# Working through minibinder mutations against RimM

The target is ribosome maturation factor RimM.

Target sequence: MLNNLKKIGKIVATHGLKGELKFKLEDNLVLIEDIQNEQLFLENTSKNLDVFEIKRSYFLNKKHIIGFEEINTIDQAQKLVNNIVYVRKDCKFIEEEFSYVGFECFYKDNFYGKVIEEMFNGAHDLIKVENNDKEIWIPCVDFYVEKIEEENKKLYLKEVEVLN

Starting minibinder sequence: MKDSLHPATPTPNPDGSLTVRVKIEGEEVSVYLEPEDIKERRVFFNVKLKDGRVAVLQVSMMPANGVRVNVGEPQKLPN

This is the structural model for those sequences.
């Protein structure tokens, strides 16, 4: 019955001595509501899934800290490190982060192409822009990106004539 | 609590850090990202507004020292 769950992140470390844990969201997700009193489903390395009720959720030293009702010691918490975290698919405290895919690109007021892919190369985000039968990867950096109109899904480019 | 590209102004500093100014209900607050924070996909801050409420800022790093800032609904501190 995992078809009602979605992966949202991972337990990455213990926090303190009283069973709290550091939680990291998937890179493509963003937190939009408080998750106090929600249930999280944790999958261990043996692929067993257990449910935990959030007792505390807060932010400290720029990290997300979670405590569960069932976990009160560091020894208990250590067993949950590296567990994959799921929530019900109908949860409302997590959304997918904004994506450039589908944006229309313009260069000097002319349609340049449409974003069909995006990636991260370890240093910068890149977008793959397609126009007719041509495709080009453009780094999303100040040299190539003049302006982004998120509401209209438009992206204004500069200096791209040097890229084929 | 919404899709919350709150207007945010990042300003790079000479030491490699980044100052991010965000308006929350008309009030401007600032947070400071250390160089190691800029390497993270996402970092969180607790900010206190003038009326004593606390808001959580979720700061996501974007290209060219850009940022996206999601702001949680400000909450009153318990008595």
């Amino acid at each position: 019955m995992l078809n009602n769950l979605k992966k949202i992140g991972k337990i990455v470390a213990t926090h303190g001595l009283k069973g709290e844990l550091k939680f990291k969201l998937e890179d493509n997700l963003v937190l939009i509501e408080d998750i106090q009193n929600e249930q999280l489903f944790l999958e261990n390395t043996s692929k067993n899934l257990d449910v935990f009720e959030i007792k505390r959720s807060y932010f400290l030293n720029k990290k997300h800290i979670i405590g569960f009702e069932e976990i009160n010691t560091i020894d208990q918490a250590q067993k949950l490190v590296n567990n994959i975290v799921y929530v019900r698919k109908d949860c409302k405290f997590i959304e997918e982060e904004f994506s450039y895919v589908g944006f229309e690109c313009f260069y000097k007021d002319n349609f340049y192409g449409k974003v069909i892919e995006e990636m991260f190369n370890g240093a910068h985000d890149l977008i793959k822009v397609e126009n007719n039968d041509k495709e080009i990867w453009i780094p999303c950096v100040d040299f190539y990106v003049e302006k982004i109109e998120e509401e209209n899904k438009k992206l204004y480019l500069k200096e791209v004539e040097v890229l084929n | 609590m919404k899709d919350s590209l709150h207007p945010a102004t990042p300003t790079p500093n000479p030491d490699g850090s980044l100052t991010v100014r965000v308006k929350i209900e008309g009030e401007e607050v600032s947070v400071y990202l250390e160089p190691e924070d800029i390497k993270e996909r996402r970092v969180f801050f607790n900010v206190k507004l003038k009326d004593g409420r606390v808001a959580v800022l979720q700061v996501s790093m974007m290209p060219a020292n850009g940022v996206r800032v999601n702001v949680g609904e400000p909450q009153k501190l318990p008595n």

All structures and binding effects here are model predictions, and experiments might show something different.

## Design 1: Glu40Lys and Phe45Leu

Problem: In the starting binder, our first parent, Glu40 sits in the helix and forms a salt bridge with target Lys63, while Phe45 in strand 5 rests against target Lys62. Is Glu40Lys with Phe45Leu an upgrade?

Solution: No, it is predicted to be a large downgrade, and the parent stays. The model finds no reliable placement for this binder. Lys40 would replace an attraction with repulsion between like charges, a plausible cause, though losing the Phe45 ring may also matter.

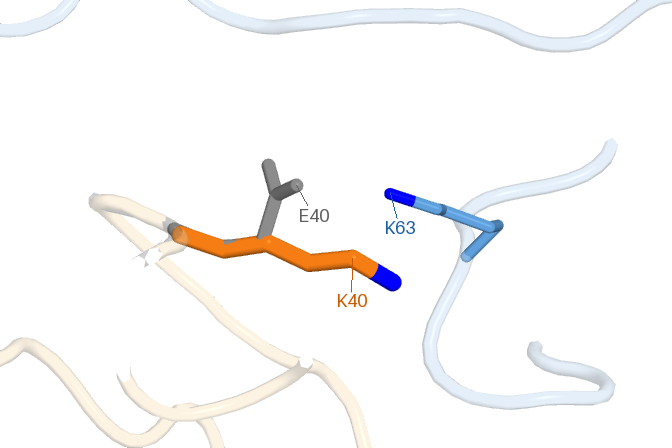
Glu40Lys laid onto the parent's pose near target Lys63, with the old side chain grey, the new one orange and the target residue blue. Here and below, any dashes link polar atoms that lie close in one sampled model; the text goes by what most predictions agree on, which may be fewer bonds.

## Design 2: Tyr32Leu

Problem: Binder Tyr32, in strand 4, only grazes target Lys62. If the parent acquires Tyr32Leu, which direction does binding move?

Solution: Sharply upward, the model predicts, and this design becomes the parent. Leu32 also just grazes Lys62, so its own contacts do not explain the gain. Elsewhere, binder Asp3 gains packing and a backbone hydrogen bond with target Ile32, and binder Phe44 reaches target Lys63, while binder Asn70 eases off target Val30. Removing the rigid tyrosine ring may let the binder settle differently.

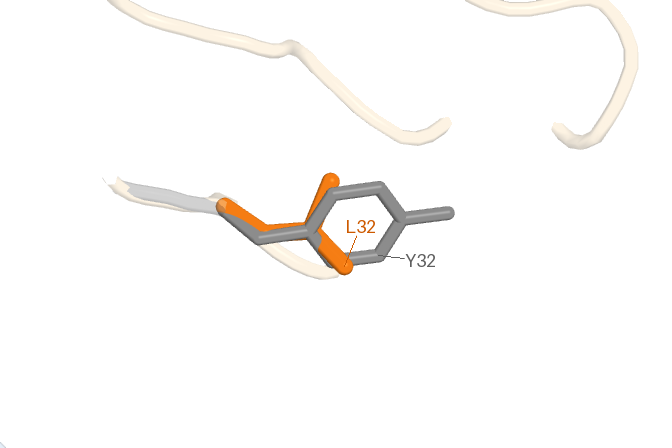
Tyr32Leu, with the old binder laid onto the new pose and no target residue close enough to draw.

## Design 3: Arg41Gln and Val56Leu

Problem: Arg41, in a binder loop, lies against target Asp27, hydrogen bonds to its backbone and forms a salt bridge with target Glu97. Binder Val56, in strand 6, touches target Phe59. If Arg41Gln and Val56Leu were made, would binding suffer?

Solution: Yes, predicted binding suffers badly, so the parent is kept. No trustworthy complex emerges. Glutamine lacks the charge that suits these acidic neighbours, and the larger leucine may crowd Phe59, but the effects cannot be separated.

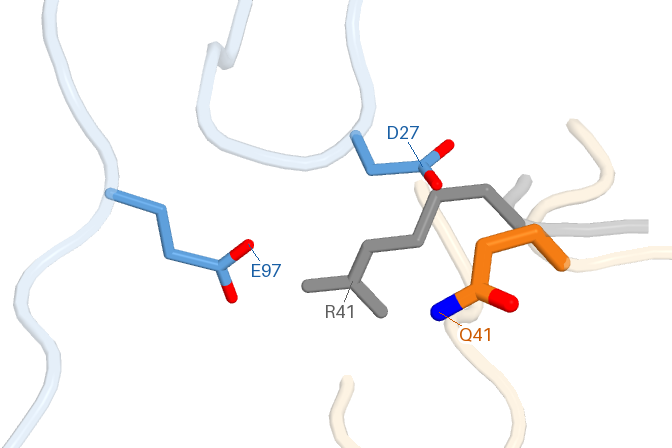
Arg41Gln with target Asp27 and Glu97.

## Design 4: Ala8Asp and Arg68Asn

Problem: Binder Ala8, in strand 2, has no lasting contact with the target. Binder Arg68, in strand 7, leans on target Phe98 and hydrogen bonds to its backbone. Is the design with Ala8Asp and Arg68Asn a weaker or stronger partner?

Solution: Much weaker, it appears from the prediction, and neither mutation is kept. Asp8 stays out of the interface, while Asn68 gives up Phe98 for a hydrogen bond to target Glu97. Binder Asp3 also loses its hold on target Ile32. Asparagine may be too short to stand in for arginine, although Asp8 could also unsettle the binder's own strand.

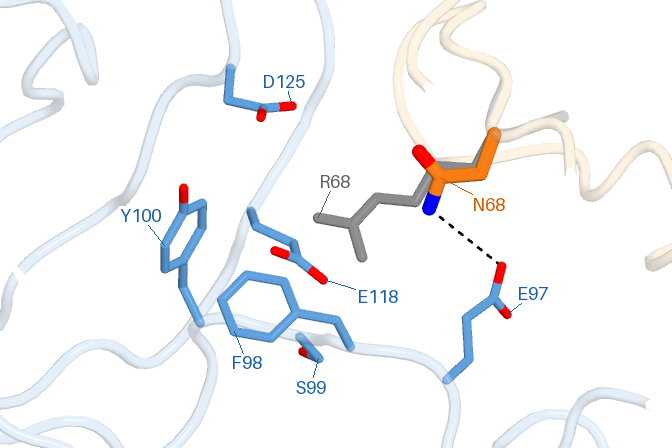
Arg68Asn among target residues including Glu97, Phe98 and Tyr100.

## Design 5: Asp3Phe and Ala64Leu

Problem: Binder Asp3, in strand 1, touches target Ile32 and pairs with it backbone to backbone. Ala64, in a binder loop, makes no consistent target contact. Is complex formation favoured or disfavoured by Asp3Phe with Ala64Leu?

Solution: Favoured, in the model, and both mutations pass into the new parent. Phe3 keeps the backbone bond and spreads across target Leu31, Ile32, Glu33 and Phe59. Leu64 meets target Val141, Val145 and Ile148. Elsewhere, binder Met1 pairs with the backbone of target Asp34, and binder Arg41 switches its salt bridge from target Glu97 to Asp125. Both new side chains cover nonpolar surface, which probably helps by shielding it from water, but neither can be credited alone.

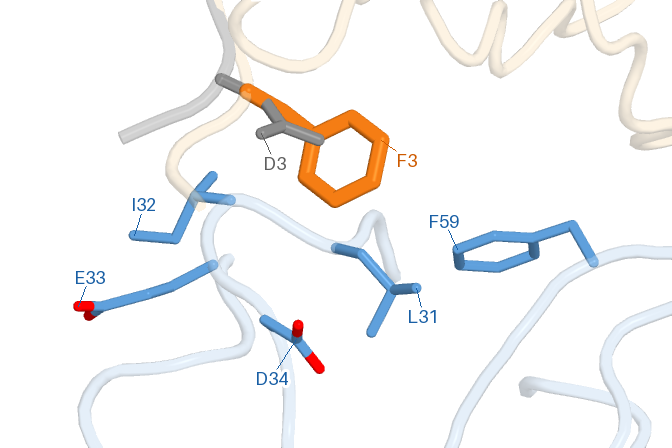
Asp3Phe, with the old binder laid onto the new pose, beside target Leu31, Ile32, Glu33, Asp34 and Phe59.

## Design 6: Gln58Arg and Arg68Val

Problem: Binder Gln58, in strand 6, nestles against target Val30 and Leu31 and hydrogen bonds to the Leu31 backbone. Binder Arg68 rests on target Phe98. Is Gln58Arg with Arg68Val an upgrade?

Solution: No, the computed result is a severe downgrade, and the parent stands. The binder cannot be placed with confidence. Arg58 may bring too much length and charge to a nonpolar spot, and Val68 may fall short of Phe98.

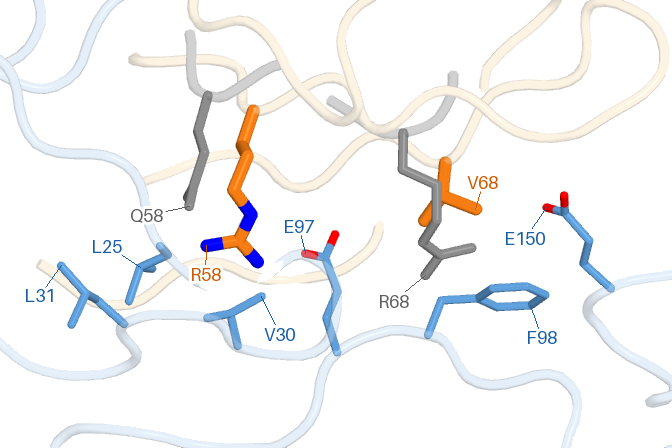
Gln58Arg and Arg68Val with target residues including Val30, Leu31 and Phe98.

## Design 7: Asn70Arg

Problem: Binder Asn70, in strand 7, brushes target Val30. Suppose the parent acquires Asn70Arg: which way does binding move?

Solution: Probably nowhere; predicted binding stays about flat, and the parent is unchanged. Arg70 lies against Val30 and forms a salt bridge with target Glu97. However, binder Arg42 loses its own bridge to Glu97, and binder Leu64 slips off target Ile148. The gains and losses seem to cancel.

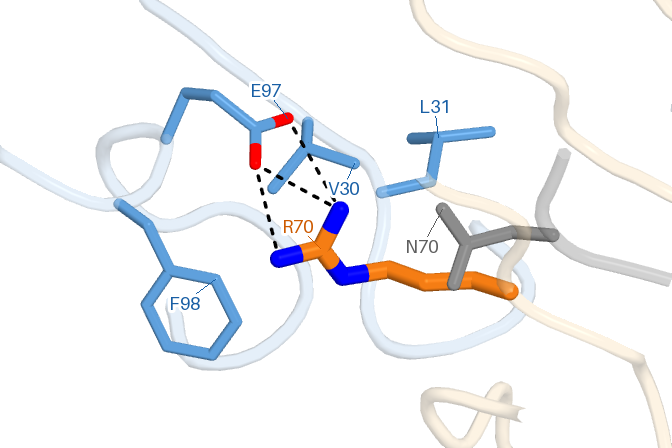
Asn70Arg with target Val30, Leu31, Glu97 and Phe98.

## Design 8: Phe3Asn and Met62Arg

Problem: Binder Phe3 covers target Leu31, Ile32, Glu33 and Phe59, and binder Met62, in strand 6, touches target Glu97. Would binding suffer if Phe3Asn and Met62Arg were made?

Solution: Yes, binding is expected to suffer, and both mutations are dropped. Asn3 still holds Ile32 and hydrogen bonds to the Leu31 backbone, but the ring's broader packing is gone. Binder Met1 and Lys2 also let go of target Asp34 and Glu33. Arg62 forms salt bridges with target Glu97 and Glu118. One reading is that these polar gains cannot repay the lost nonpolar cover, though Arg62 may carry its own cost.

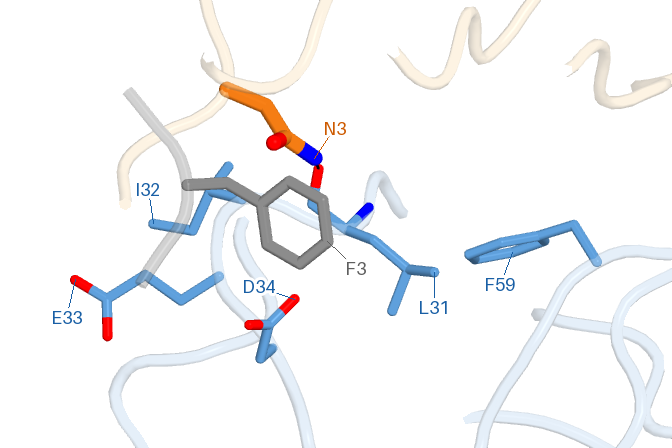
Phe3Asn with target Leu31, Ile32, Glu33, Asp34 and Phe59.

## Design 9: Leu32Asp

Problem: Binder Leu32 makes only glancing contact with target Lys62. Is the Leu32Asp design a weaker or stronger partner?

Solution: Apparently neither, by the prediction, so the parent keeps Leu32. Asp32 forms no stable contact, even with the oppositely charged Lys62. Leucine's nonpolar character therefore seems unnecessary here.

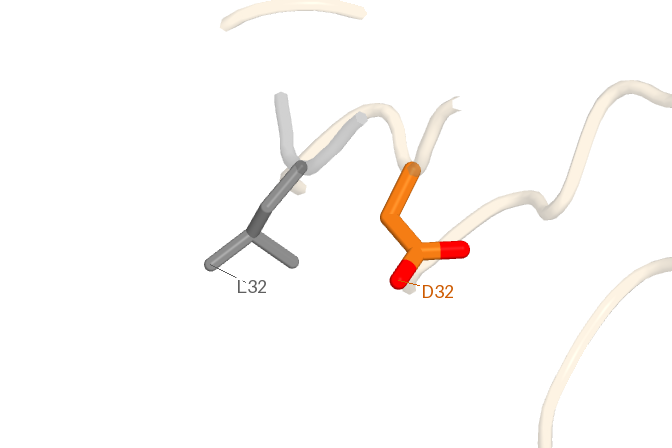
Leu32Asp, with no target residue near enough to draw.

## Design 10: Leu32Arg

Problem: Binder Leu32, still just skimming target Lys62, now gives way to a positive side chain. Is complex formation favoured or disfavoured by Leu32Arg?

Solution: Neither; modelled formation is essentially unaffected, and the parent remains. Arg32 finds no steady partner on the target. Since leucine, aspartate and arginine fare alike, the gain in design 2 probably comes from removing tyrosine.

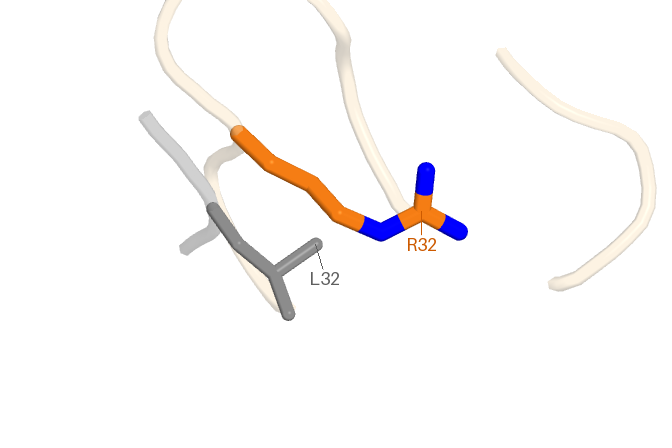
Leu32Arg, with no target residue within drawing range.

## Design 11: Lys48Glu and Pro78Lys

Problem: Neither binder Lys48, in strand 5, nor binder Pro78, in the terminal loop, keeps contact with the target. Is Lys48Glu with Pro78Lys an upgrade?

Solution: No, more of a predicted sidegrade, and it is not carried forward. The new side chains also stay clear of the target, which likely explains the tolerance. Binder Arg41 loses its bridge to target Asp125 and binder Leu64 leaves target Ile148, with no evident cost.

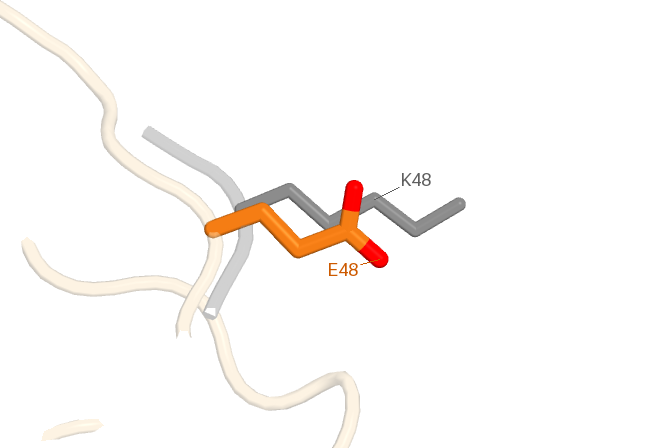
Lys48Glu, with no target residue close enough to show.

## Design 12: Arg41Gly and Phe44Pro

Problem: Binder Arg41 touches target Asp27 and forms a salt bridge with target Asp125. Binder Phe44, in strand 5, sits among target Leu31, Phe59, Lys62, Lys63 and His64, with a backbone hydrogen bond to Lys62. If the parent takes on Arg41Gly and Phe44Pro, where does binding go?

Solution: Downward, according to the model, so the parent is retained. Gly41 no longer engages the target. Pro44 still touches Phe59, Lys62 and Lys63 but loses Leu31, His64 and the backbone bond. Proline has no backbone NH and suits strands poorly, while glycine has no side chain to offer, so either could contribute.

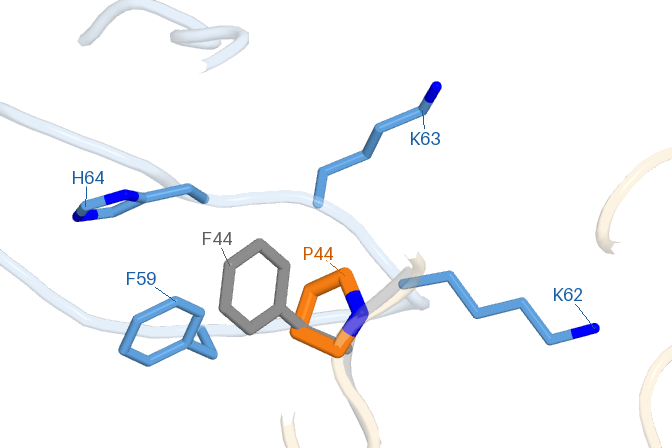
Phe44Pro, with the old binder laid onto the new pose, beside target Phe59, Lys62, Lys63 and His64.

## Design 13: Ser60Lys and Gly66Arg

Problem: Binder Ser60, in strand 6, hydrogen bonds to target Glu97, while binder Gly66, in strand 7, has no regular target contact. If Ser60Lys and Gly66Arg were made, would binding suffer?

Solution: No, predicted binding actually improves, and this design becomes the parent. Lys60 lies along target Val30 and Glu97, forms a salt bridge with the latter and hydrogen bonds to the backbone of target Asp27 and Leu29. Arg66 bridges to target Glu150. Binder Arg42 gives up its bonds to Asp27 and Glu97 but finds the backbone of target Leu25. Long, positive side chains seem to suit this acidic surface, though each mutation's share is unknown.

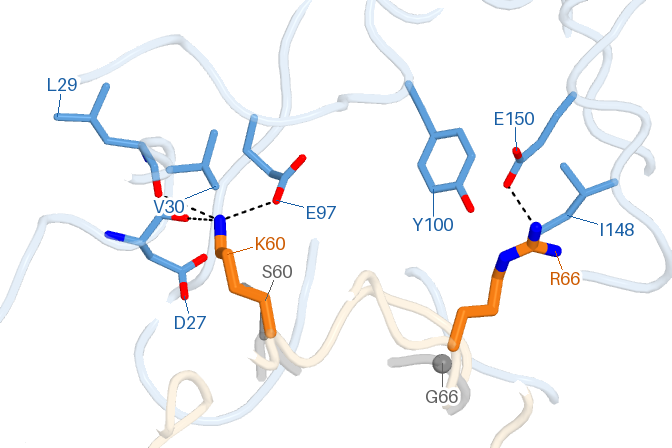
Ser60Lys and Gly66Arg with target residues including Asp27, Leu29, Val30, Glu97 and Glu150.

## Design 14: Phe3Lys and Arg41Phe

Problem: Binder Phe3 rests on target Leu31, Ile32, Glu33 and Phe59. Binder Arg41 now forms salt bridges with target Asp27 and Asp125 and touches target Phe120. Do Phe3Lys and Arg41Phe make a weaker or stronger partner?

Solution: Far weaker, the computation suggests, and the parent stays. The binder shifts on the target: Lys3 leaves the old site and merely grazes target Glu95, and binder Met1 and Lys2 lose their holds on target Asp34 and Glu33. Phe41 touches Asp27 but cannot form salt bridges. A charge facing nonpolar residues and a ring facing acidic ones are both plausible mismatches.

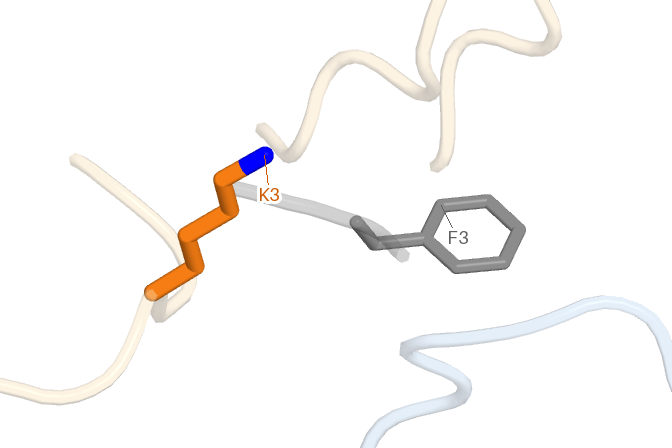
Phe3Lys, with the old binder laid onto the new pose and no target residue near enough to draw.

## Design 15: Gln58Tyr

Problem: Binder Gln58 sits against target Leu31 and hydrogen bonds to its backbone. Is complex formation favoured or disfavoured by Gln58Tyr?

Solution: Disfavoured, the model predicts, so the parent keeps Gln58. Tyr58 packs more widely, against target Leu25, Val30 and Leu31, but the hydrogen bond disappears and binder Arg41 and Arg42 rearrange their contacts. Glutamine's well-placed amide appears to be worth more than the added bulk.

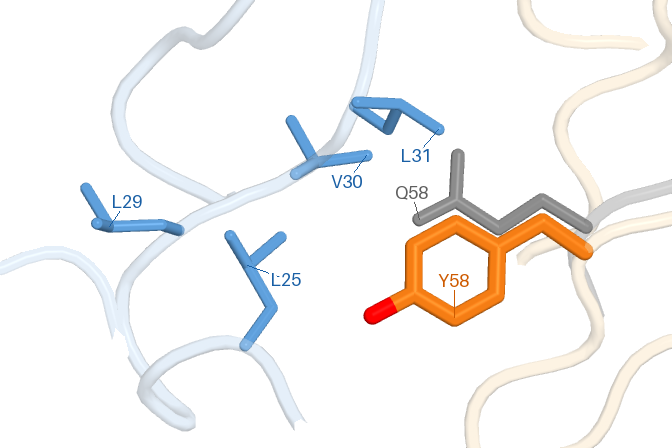
Gln58Tyr with target Leu25, Leu29, Val30 and Leu31.

## What RimM wants from a binder

The best design overall is design 13, which carries Asp3Phe, Tyr32Leu, Ser60Lys, Ala64Leu and Gly66Arg and is predicted to bind far better than the start.

Final sequence: MKFSLHPATPTPNPDGSLTVRVKIEGEEVSVLLEPEDIKERRVFFNVKLKDGRVAVLQVKMMPLNRVRVNVGEPQKLPN

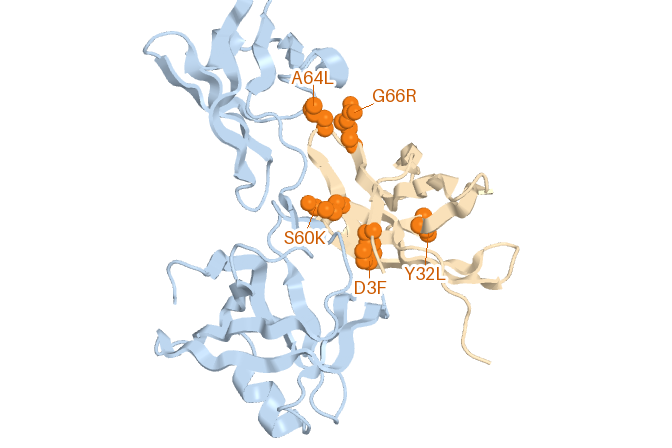
The whole final complex, with the target pale blue, the binder pale orange and side chains that differ from the start as orange spheres.

The predictions favour nonpolar side chains over the target's nonpolar patches: binder Phe3 by target Leu31, Ile32 and Phe59, binder Phe44 and Val56 on that same Phe59, and binder Leu64 by target Val141, Val145 and Ile148. They also favour hydrogen bonds to the target's backbone, from the main chain of binder positions 3 and 44 and from the side chain of binder Gln58.

Toward the acidic surface, the preferred design presents long, positive side chains: Arg41 to target Asp27 and Asp125, Lys60 and Arg68 to target Glu97, and Arg66 to target Glu150. Its acidic Asp37 and Glu40 answer target Lys62 and Lys63. Most of these preferences rest on paired mutations or contacts alone, so individual contributions are inferred.

The predictions argue against tyrosine at binder positions 32 and 58. Less directly, they discourage polar residues at 3, lysine at 40, proline at 44 and losing arginine at 41 or 68. The mutations tried at 48, 70 and 78 change little, and a new salt bridge is best judged together with the contacts it displaces.